# Fitting an antibody to the helices and loops of a ribonuclease P protein

How does an antibody grip a surface that is both oily and charged? This site on the ribonuclease P protein component from Treponemataceae mixes hydrophobic side chains with lysine and arginine along its helices, and flanks them with loops. Covering nonpolar surface is usually favorable, but taking water away from a charge is costly unless a partner replaces it.

Target sequence: MERSCLPKEERLCGAARIRDMFKKGHRYSCDGAKLFVLPNKLPYNRFVCTFKRHYGSAVQRNKARRLSKEVYRQMKSQLAVGADILLLVFPGSDTFSIRARQLYCLFKKADMFSIQSQQYETQLSEKD

Starting antibody Fv, heavy and light chains: VH: EVTLKESGPALVKPTQTLTLTCTFSGFSLDEDRKSMGWIRQPPGKALEWLANIDWNDGKAYNPSLKNRLTISKDTSKNQVVLTMTNMDPVDTATYYCARVSKSDNDVWGQGTMVTVSS VL: DIQMTQSPSSLSASVGDRVTITCLASEDVISGLAWYQQKPGKAPKLLIYAGAELFSGVPSRFSGSGSGTDYTLTISSLQPEDFATYYCQQDFRYPWTFGGGTKVEIK

Here is the predicted structure of the unmutated complex.
């Protein structure tokens, strides 16, 4: 499918903001992962994947990060905008199928799906 | 306590426009970021999705119904309205409204039977 | 449009039996799948969402499994109140689509 990375502005970064996500974020859980969500007042979402301590090797973490971004990318057009999103992944199987189930379940629990997200995202891209 | 109730005519003549209202209580579409949808079921047949409207006024329609559908909401009245034009006897069905929470239909009205005949 | 093929269309089972119902999507629905129970003359009731998540208040004998295009509803020990028609629905892409239903009858 699409192999491009997330646009730079849609990547959640910054140590202070990530601490805020853990301290203040609304929390949702499913088997093998947690989601933290905070409003950001932007016309788009920002996403980051992070790991439990001692998740695995650097190779395993990089693979899981790429996998998580790809799954997110396939779902992002269906999401309401204006949120910072942190996915915390626990040790376990790292397949596209499992991550997709995890993210779908978490986004459902967080009530993040929206009908108009695709229209807004397209408009934003055309402006820049 | 969340409740949904469909209201509208039980009998419609062919070519007329059907208007159905779903009145709900116990939640707010906007504040609770919920969606509402309409589903129908012809007697003895499977469920068929018709339309959804979300809290952000996003709308989706079943394309097989060729632009016959219009969905709208009135959040001040806690209502969602479905309009279906050019009714035909094959549209005879029970019509349900349902709340969409976590993207699934978690609360349903009891349904209203609409018969289309001369 | 994503077609949902549900099987079997009907089955007969005894109280206490393990019952499985399958739902095959024509495209990957990425766990965007729900299961509903409907009794005659009544509205459907949500059982399972997101492929495997048990809805609040639903007995633990109901479970969902599967991924991609293949999904299964299991009733581990059928009870008298479980005789009903069951529907799967994908909610991954619009238009949302339902399976044709599986009628579970007592024998």
């Amino acid at each position: 499918m699409e192999r491009s990375c997330l646009p730079k502005e849609e990547r959640l970064c910054g140590a202070a903001r990530i601490r805020d996500m853990f301290k203040k974020g609304h929390r949702y859980s499913c088997d093998g992962a947690k989601l933290f969500v905070l409003p950001n007042k932007l016309p788009y979402n920002r996403f980051v994947c992070t790991f439990k301590r001692h998740y695995g090797s650097a190779v395993q973490r990089n693979k899981a990060r790429r996998l998580s971004k790809e799954v997110y990318r396939q779902m992002k057009s269906q999401l309401a905008v204006g949120a910072d999103i942190l996915l915390l992944v626990f040790p376990g199987s790292d397949t596209f199928s499992i991550r997709a189930r995890q993210l779908y379940c978490l986004f459902k629990k967080a009530d993040m799906f929206s009908i108009q997200s695709q229209q807004y995202e397209t408009q934003l891209s055309e402006k820049d | 306590e969340v409740t949904l109730k469909e209201s509208g005519p039980a009998l419609v003549k062919p070519t007329q426009t059907l208007t159905l209202t779903c009145t709900f209580s116990g939640f707010s579409l906007d504040e609770d970021r919920k969606s509402m949808g309409w589903i129908r079921q012809p007697p003895g047949k499977a469920l068929e999705w018709l339309a959804n409207i979300d809290w952000n006024d996003g709308k989706a329609y079943n394309p097989s119904l060729k632009n016959r559908l219009t969905i709208s909401k009135d959040t001040s009245k806690n209502q969602v309205v479905l309009t279906m034009t050019n009714m035909d006897p094959v549209d005879t069905a029970t019509y349900y409204c349902a709340r969409v929470s976590k993207s699934d239909n978690d609360v349903w009205g009891q349904g209203t039977m609409v018969t289309v005949s001369s | 449009d994503i077609q949902m093929t549900q099987s079997p269309s009907s089955l007969s089972a005894s109280v206490g039996d393990r019952v499985t119902i399958t739902c095959l999507a024509s495209e990957d629905v990425i766990s965007g799948l729900a299961w509903y129970q409907q009794k005659p003359g009544k509205a459907p009731k949500l059982l399972i969402y997101a492929g495997a998540e048990l809805f609040s208040g639903v007995p633990s004998r109901f479970s969902g499994s599967g991924s991609g295009t293949d999904y299964t509803l299991t009733i581990s020990s059928l009870q008298p109140e479980d005789f009903a028609t069951y529907y799967c629905q994908q909610d991954f892409r619009y238009p949302w689509t339902f399976g044709g239903g599986t009628k579970v009858e007592i024998k």

All structures and binding outcomes here come from computed models of the complex, not from measurements. Numbering is sequential along each chain and follows no antibody scheme. Each mutant is compared with the working design, the best so far, and its swaps carry forward only if it ranks higher.

## The light chain and the helical face

The first mutant combines heavy G58L, heavy S101K and light D91Y. Heavy G58 grazes target I115 and Q116, while heavy S101 makes no consistent contact. Light D91 hydrogen-bonds to target Y104 and forms a salt bridge with target K108. Does binding get better or worse?

Prediction: Worse, most likely. The mutant has no reliable modelled pose. Tyrosine cannot supply aspartate's negative charge, a plausible cause, but any of the three swaps could contribute. The start remains the working design.

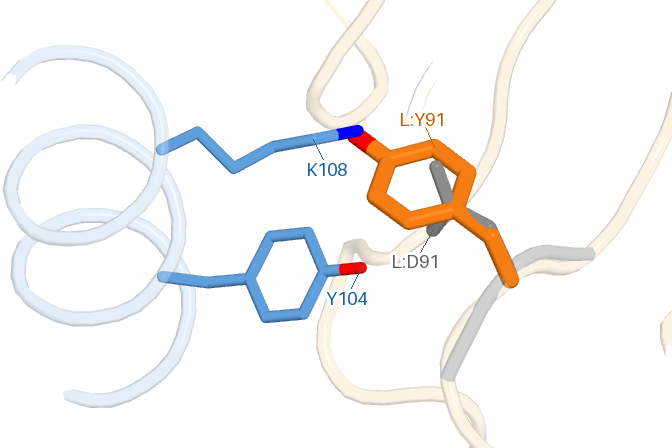
Light D91Y near target Y104 and K108, with the mutant laid onto the earlier pose, the old side chain in gray, the new one in orange and target residues in blue. Each close-up shows one of several predicted models, with close polar atoms joined by dashes; only those that persist from model to model count as bonds in the text.

Light S31A removes a hydroxyl from a CDR-L1 serine that rests against target R101. Is this a gain, a loss or neutral for binding?

Prediction: A gain, and light S31A joins the working design. Alanine keeps the same neighbor, so the contacts alone do not explain the improvement. A methyl group may suit the hydrocarbon stretch of the arginine better than a hydroxyl that must shed water.

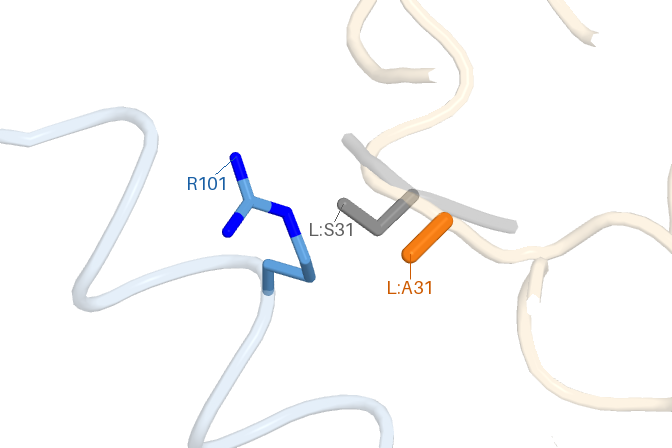
Light S31A beside target R101.

## The heavy-chain loops and CDR-L3

Heavy N56E puts an acid in CDR-H2. The asparagine hydrogen-bonds to target Q116 in the starting model but has no lasting contact in the working design. Does the swap weaken the interaction?

Prediction: No, the interaction is essentially unaffected. Glutamate only brushes target S114 and Q116, neither of which offers an opposite charge. Asparagine stays.

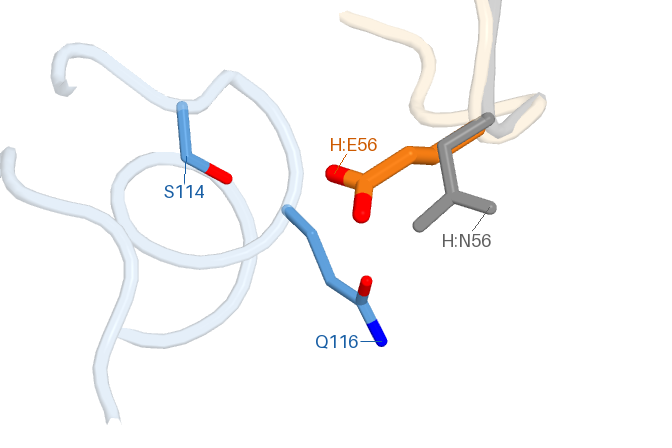
Heavy N56E near target S114 and Q116, with the old binder laid onto the new pose.

Heavy G58N adds a side chain where a CDR-H2 glycine just reaches target I115. Does it make a better binder?

Prediction: No, it is about the same. Asparagine settles against target I115 and Q116, but the pose shifts and heavy D54 loses its hydrogen bond to the backbone of target I115. These changes may cancel.

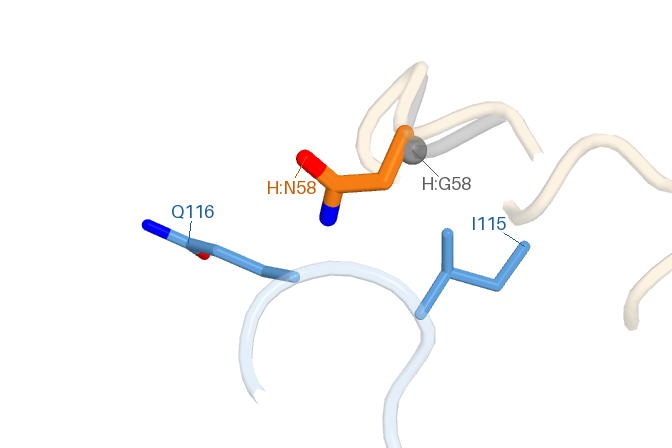
Heavy G58N near target I115 and Q116, with the old binder laid onto the new pose.

Next door, heavy K59I replaces a lysine in glancing contact with target I115. Does binding improve or decline?

Prediction: Most likely neither. Isoleucine lies against target Y120, a reasonable nonpolar pairing that may be too peripheral to matter.

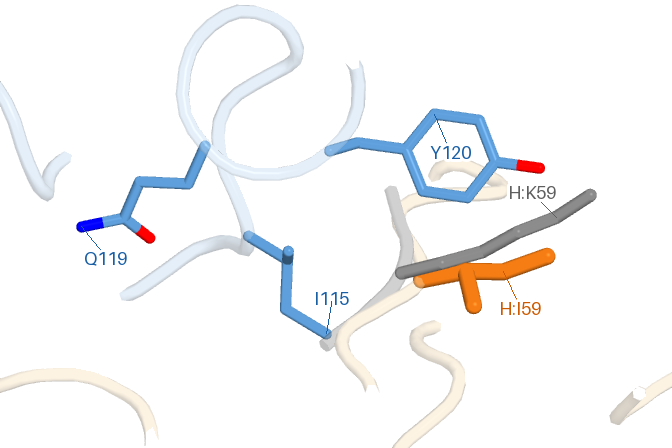
Heavy K59I with target I115, Q119 and Y120.

Heavy R33K exchanges one positive residue for another in CDR-H1, where arginine skims target A80, V81 and D111. Gain, loss or neutral?

Prediction: Neutral. Lysine retains only a faint contact with target D111, and heavy D54 again loses its hydrogen bond to target I115. The arginine's particular shape seems to count for little.

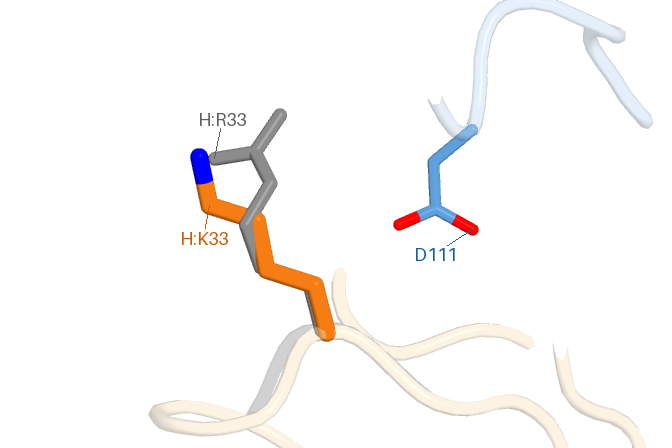
Heavy R33K near target D111, with the old binder laid onto the new pose.

Heavy Y61F, light D91Y and light F92N come together. Heavy Y61 has no stable contact here. In CDR-L3, light D91 bonds to target Y104 and K108, and light F92 leans on that same tyrosine. Do these swaps weaken the interaction?

Prediction: Yes, severely, and no dependable pose emerges. Removing both the acid and the neighboring phenylalanine could undo the hold around target Y104. Light D91Y has now appeared in two poorer mutants, though never alone.

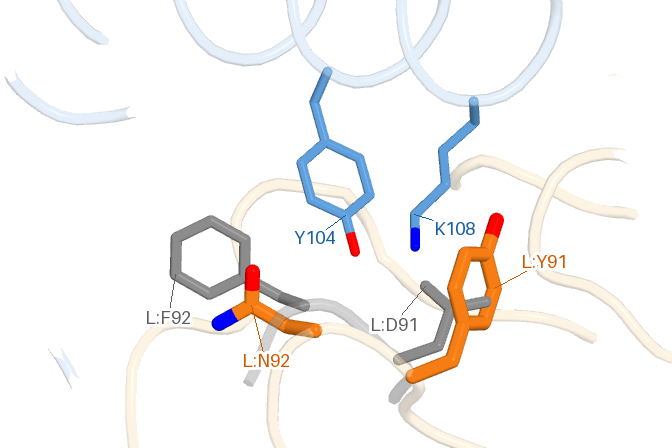
Light D91Y and light F92N with target Y104 and K108.

Heavy N56I revisits the CDR-H2 asparagine that lacks a regular partner, this time with a branched hydrocarbon. Is the result a better binder?

Prediction: No, there is little difference. Isoleucine sits against target Q116 without evident benefit. Since amide, acid and hydrocarbon fare alike, this position probably remains fairly exposed.

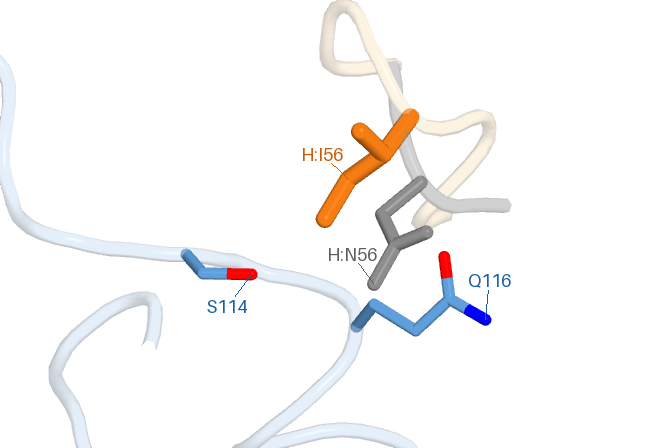
Heavy N56I with target S114 and Q116.

Heavy W55Y shrinks a CDR-H2 aromatic that only grazes target A80. Does binding get worse or better?

Prediction: Most likely neither. Tyrosine makes no persistent contact, and the hydrogen bond from heavy D54 to target I115 disappears once more. Its loss in several neutral mutants suggests that it contributes little. The working design still carries only light S31A.

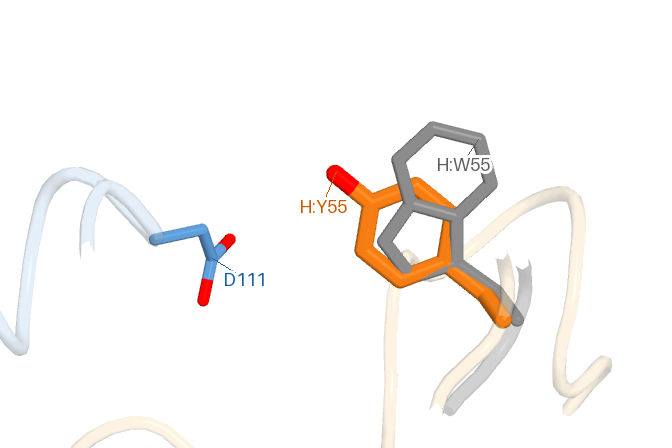
Heavy W55Y near target D111, with the old binder laid onto the new pose.

## Around CDR-L1 and CDR-L3

Light A31Y places a large ring where alanine meets target R101. Does that count as a gain, a loss or neutral?

Prediction: A large loss, with no trustworthy pose. Tyrosine can stack well with arginine, but only if it has room. Alanine ranking above serine and far above tyrosine suggests a tight space suited to a small nonpolar group.

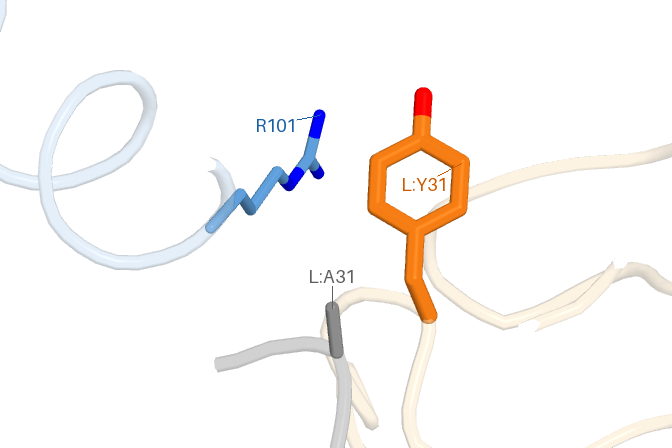
Light A31Y beside target R101.

Another mutant joins heavy N56E, light D91N and light Y94R. Heavy N56 has no settled contact, light D91 engages target Y104 and K108, and light Y94 rests on target I115. Is the interaction weakened?

Prediction: Yes, greatly, and the pose is uncertain. Heavy N56E is neutral alone, so suspicion falls on the light chain. Asparagine keeps aspartate's size but cannot form its salt bridge, while arginine brings a charge to a nonpolar contact. Their effects cannot be separated.

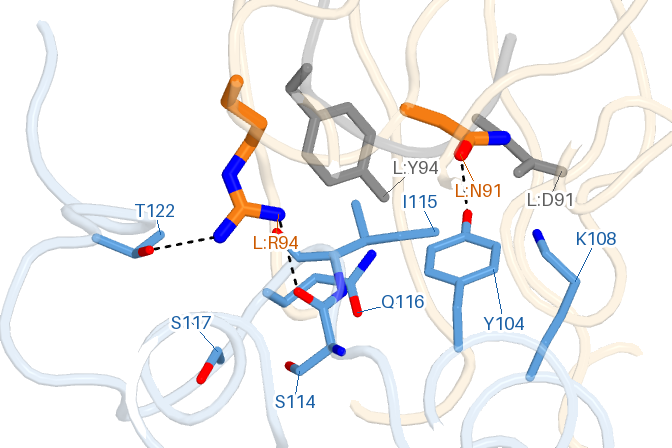
Light Y94R and light D91N with target residues including Y104, K108 and I115.

Heavy K34H, heavy D54I and light G32F alter three loops. Heavy K34 forms a salt bridge with target D111, heavy D54 lies against target I115 and hydrogen-bonds to its backbone, and light G32 brushes target Y104. Does this combination make a better binder?

Prediction: No, a far worse one, which cannot be placed reliably on the target. Phenylalanine may not fit where glycine sits, mostly uncharged histidine is a poor salt-bridge partner, and isoleucine has no side-chain hydrogen bonding. Any of these could play a part.

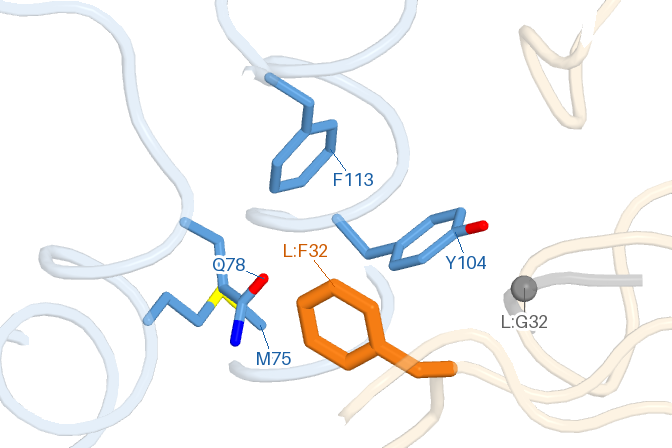
Light G32F with target M75, Q78, Y104 and F113.

## CDR-H1 and CDR-H2

Heavy S35I enlarges a CDR-H1 serine that has no consistent contact with the target. Does binding get better or worse?

Prediction: Much better, most likely, and heavy S35I enters the working design. Isoleucine reaches target F113 and the pose shifts. Light A31 picks up target A100 as light I30 lets go of it, and heavy K102 loses touch with target K109. The branched hydrocarbon may fill a gap beside the aromatic ring, although the rearrangement could also contribute.

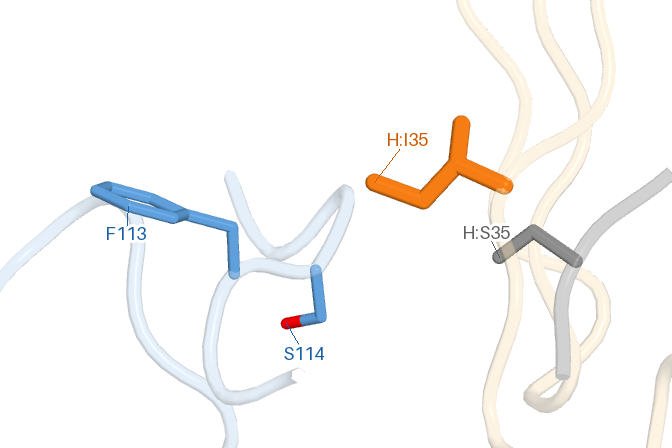
Heavy S35I with target F113 and S114.

Heavy Y61A removes a CDR-H2 ring. In the shifted pose, this tyrosine touches target L124 and makes a backbone hydrogen bond with target Y120. Is the swap a gain, a loss or neutral?

Prediction: Neutral. Alanine keeps only marginal contact with target Y120, so these outlying interactions probably add little. Tyrosine stays.

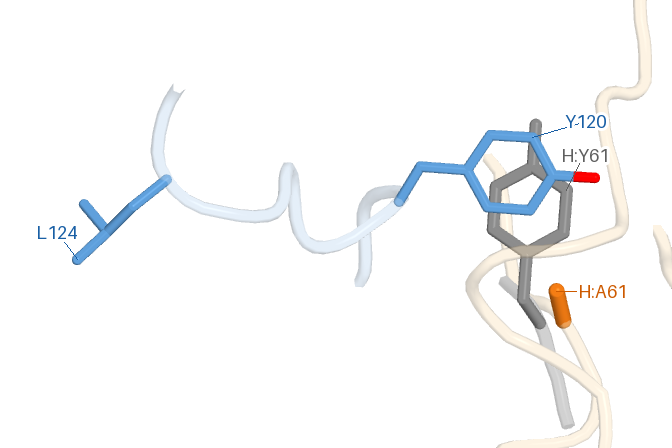
Heavy Y61A with target Y120 and L124.

## The light-chain loops along the helices

Heavy D30E, light G51A and light F92W each add some bulk. Neither heavy D30 nor light G51 holds a contact, while light F92 now lies against target Q74 and makes a backbone hydrogen bond with target Q78. Do the swaps weaken the interaction?

Prediction: No, the interaction tightens, and all three are kept. Tryptophan preserves those contacts and adds target M75 and Y104. Light A51 just reaches target R101, and heavy E30 remains unengaged. Broader nonpolar coverage by tryptophan is a plausible explanation, but no mutant isolates it.

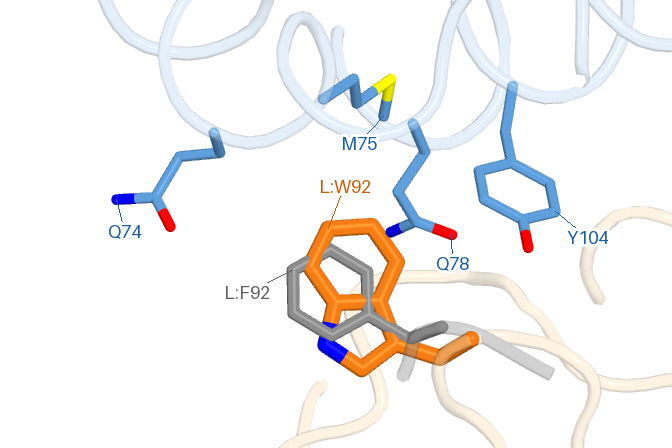
Light F92W with target Q74, M75, Q78 and Y104.

Light E53L replaces a CDR-L2 glutamate that touches target C105 and forms a salt bridge with target K109. Does leucine make a better binder?

Prediction: No, a worse one. Leucine still meets target C105, but the salt bridge is gone and light A50 loses its own contact with that cysteine. Glutamate probably suits this spot because it offers both a short hydrocarbon stem and a charged tip.

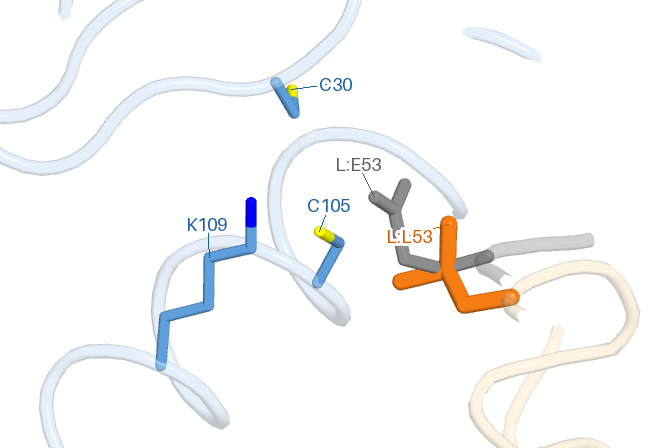
Light E53L with target C30, C105 and K109.

## The whole interface

The best design carries heavy D30E and S35I with light S31A, G51A and F92W. It is predicted to bind far better than the start, and its interface is modelled with confidence.

Final sequence: VH: EVTLKESGPALVKPTQTLTLTCTFSGFSLEEDRKIMGWIRQPPGKALEWLANIDWNDGKAYNPSLKNRLTISKDTSKNQVVLTMTNMDPVDTATYYCARVSKSDNDVWGQGTMVTVSS VL: DIQMTQSPSSLSASVGDRVTITCLASEDVIAGLAWYQQKPGKAPKLLIYAAAELFSGVPSRFSGSGSGTDYTLTISSLQPEDFATYYCQQDWRYPWTFGGGTKVEIK

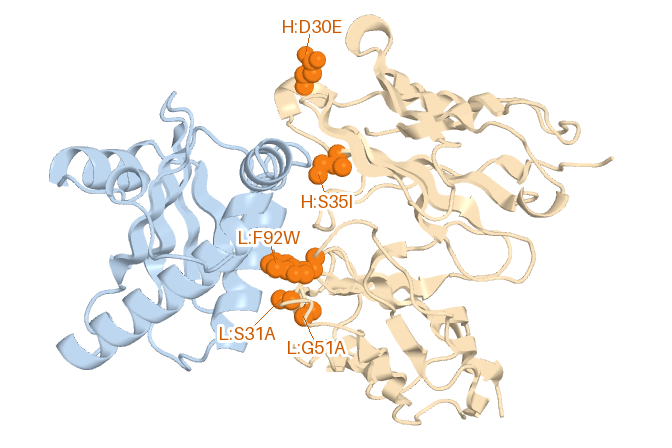
The final complex, with the target in pale blue, the binder in pale orange and side chains that differ from the start as orange spheres.

What does this target want? On its helices, the predictions favor acids opposite lysines: light E53 for target K109, and light D91 for target K108 and nearby Y104. The case for light E53 rests on a single swap, whereas that for light D91 comes from combined mutants and its recurring contacts.

They also favor nonpolar groups sized to the space. Light 31 does best with alanine, beside target A100 and R101. Heavy 35 strongly prefers isoleucine to serine, although its contact with target F113 is not among the final model's main ones. A broad aromatic at light 92 appears to suit target M75 and Y104.

Heavy K34 against target D111, light Y94 against target I115 and the tiny light G32 look worth keeping, though each is changed only alongside other swaps. The single swaps at heavy 33, 55, 56, 58, 59 and 61 make little predicted difference, even when they add contacts. Above all, the predictions favor keeping bulk away from light 31 and leaving the light chain's acids paired with the target's lysines.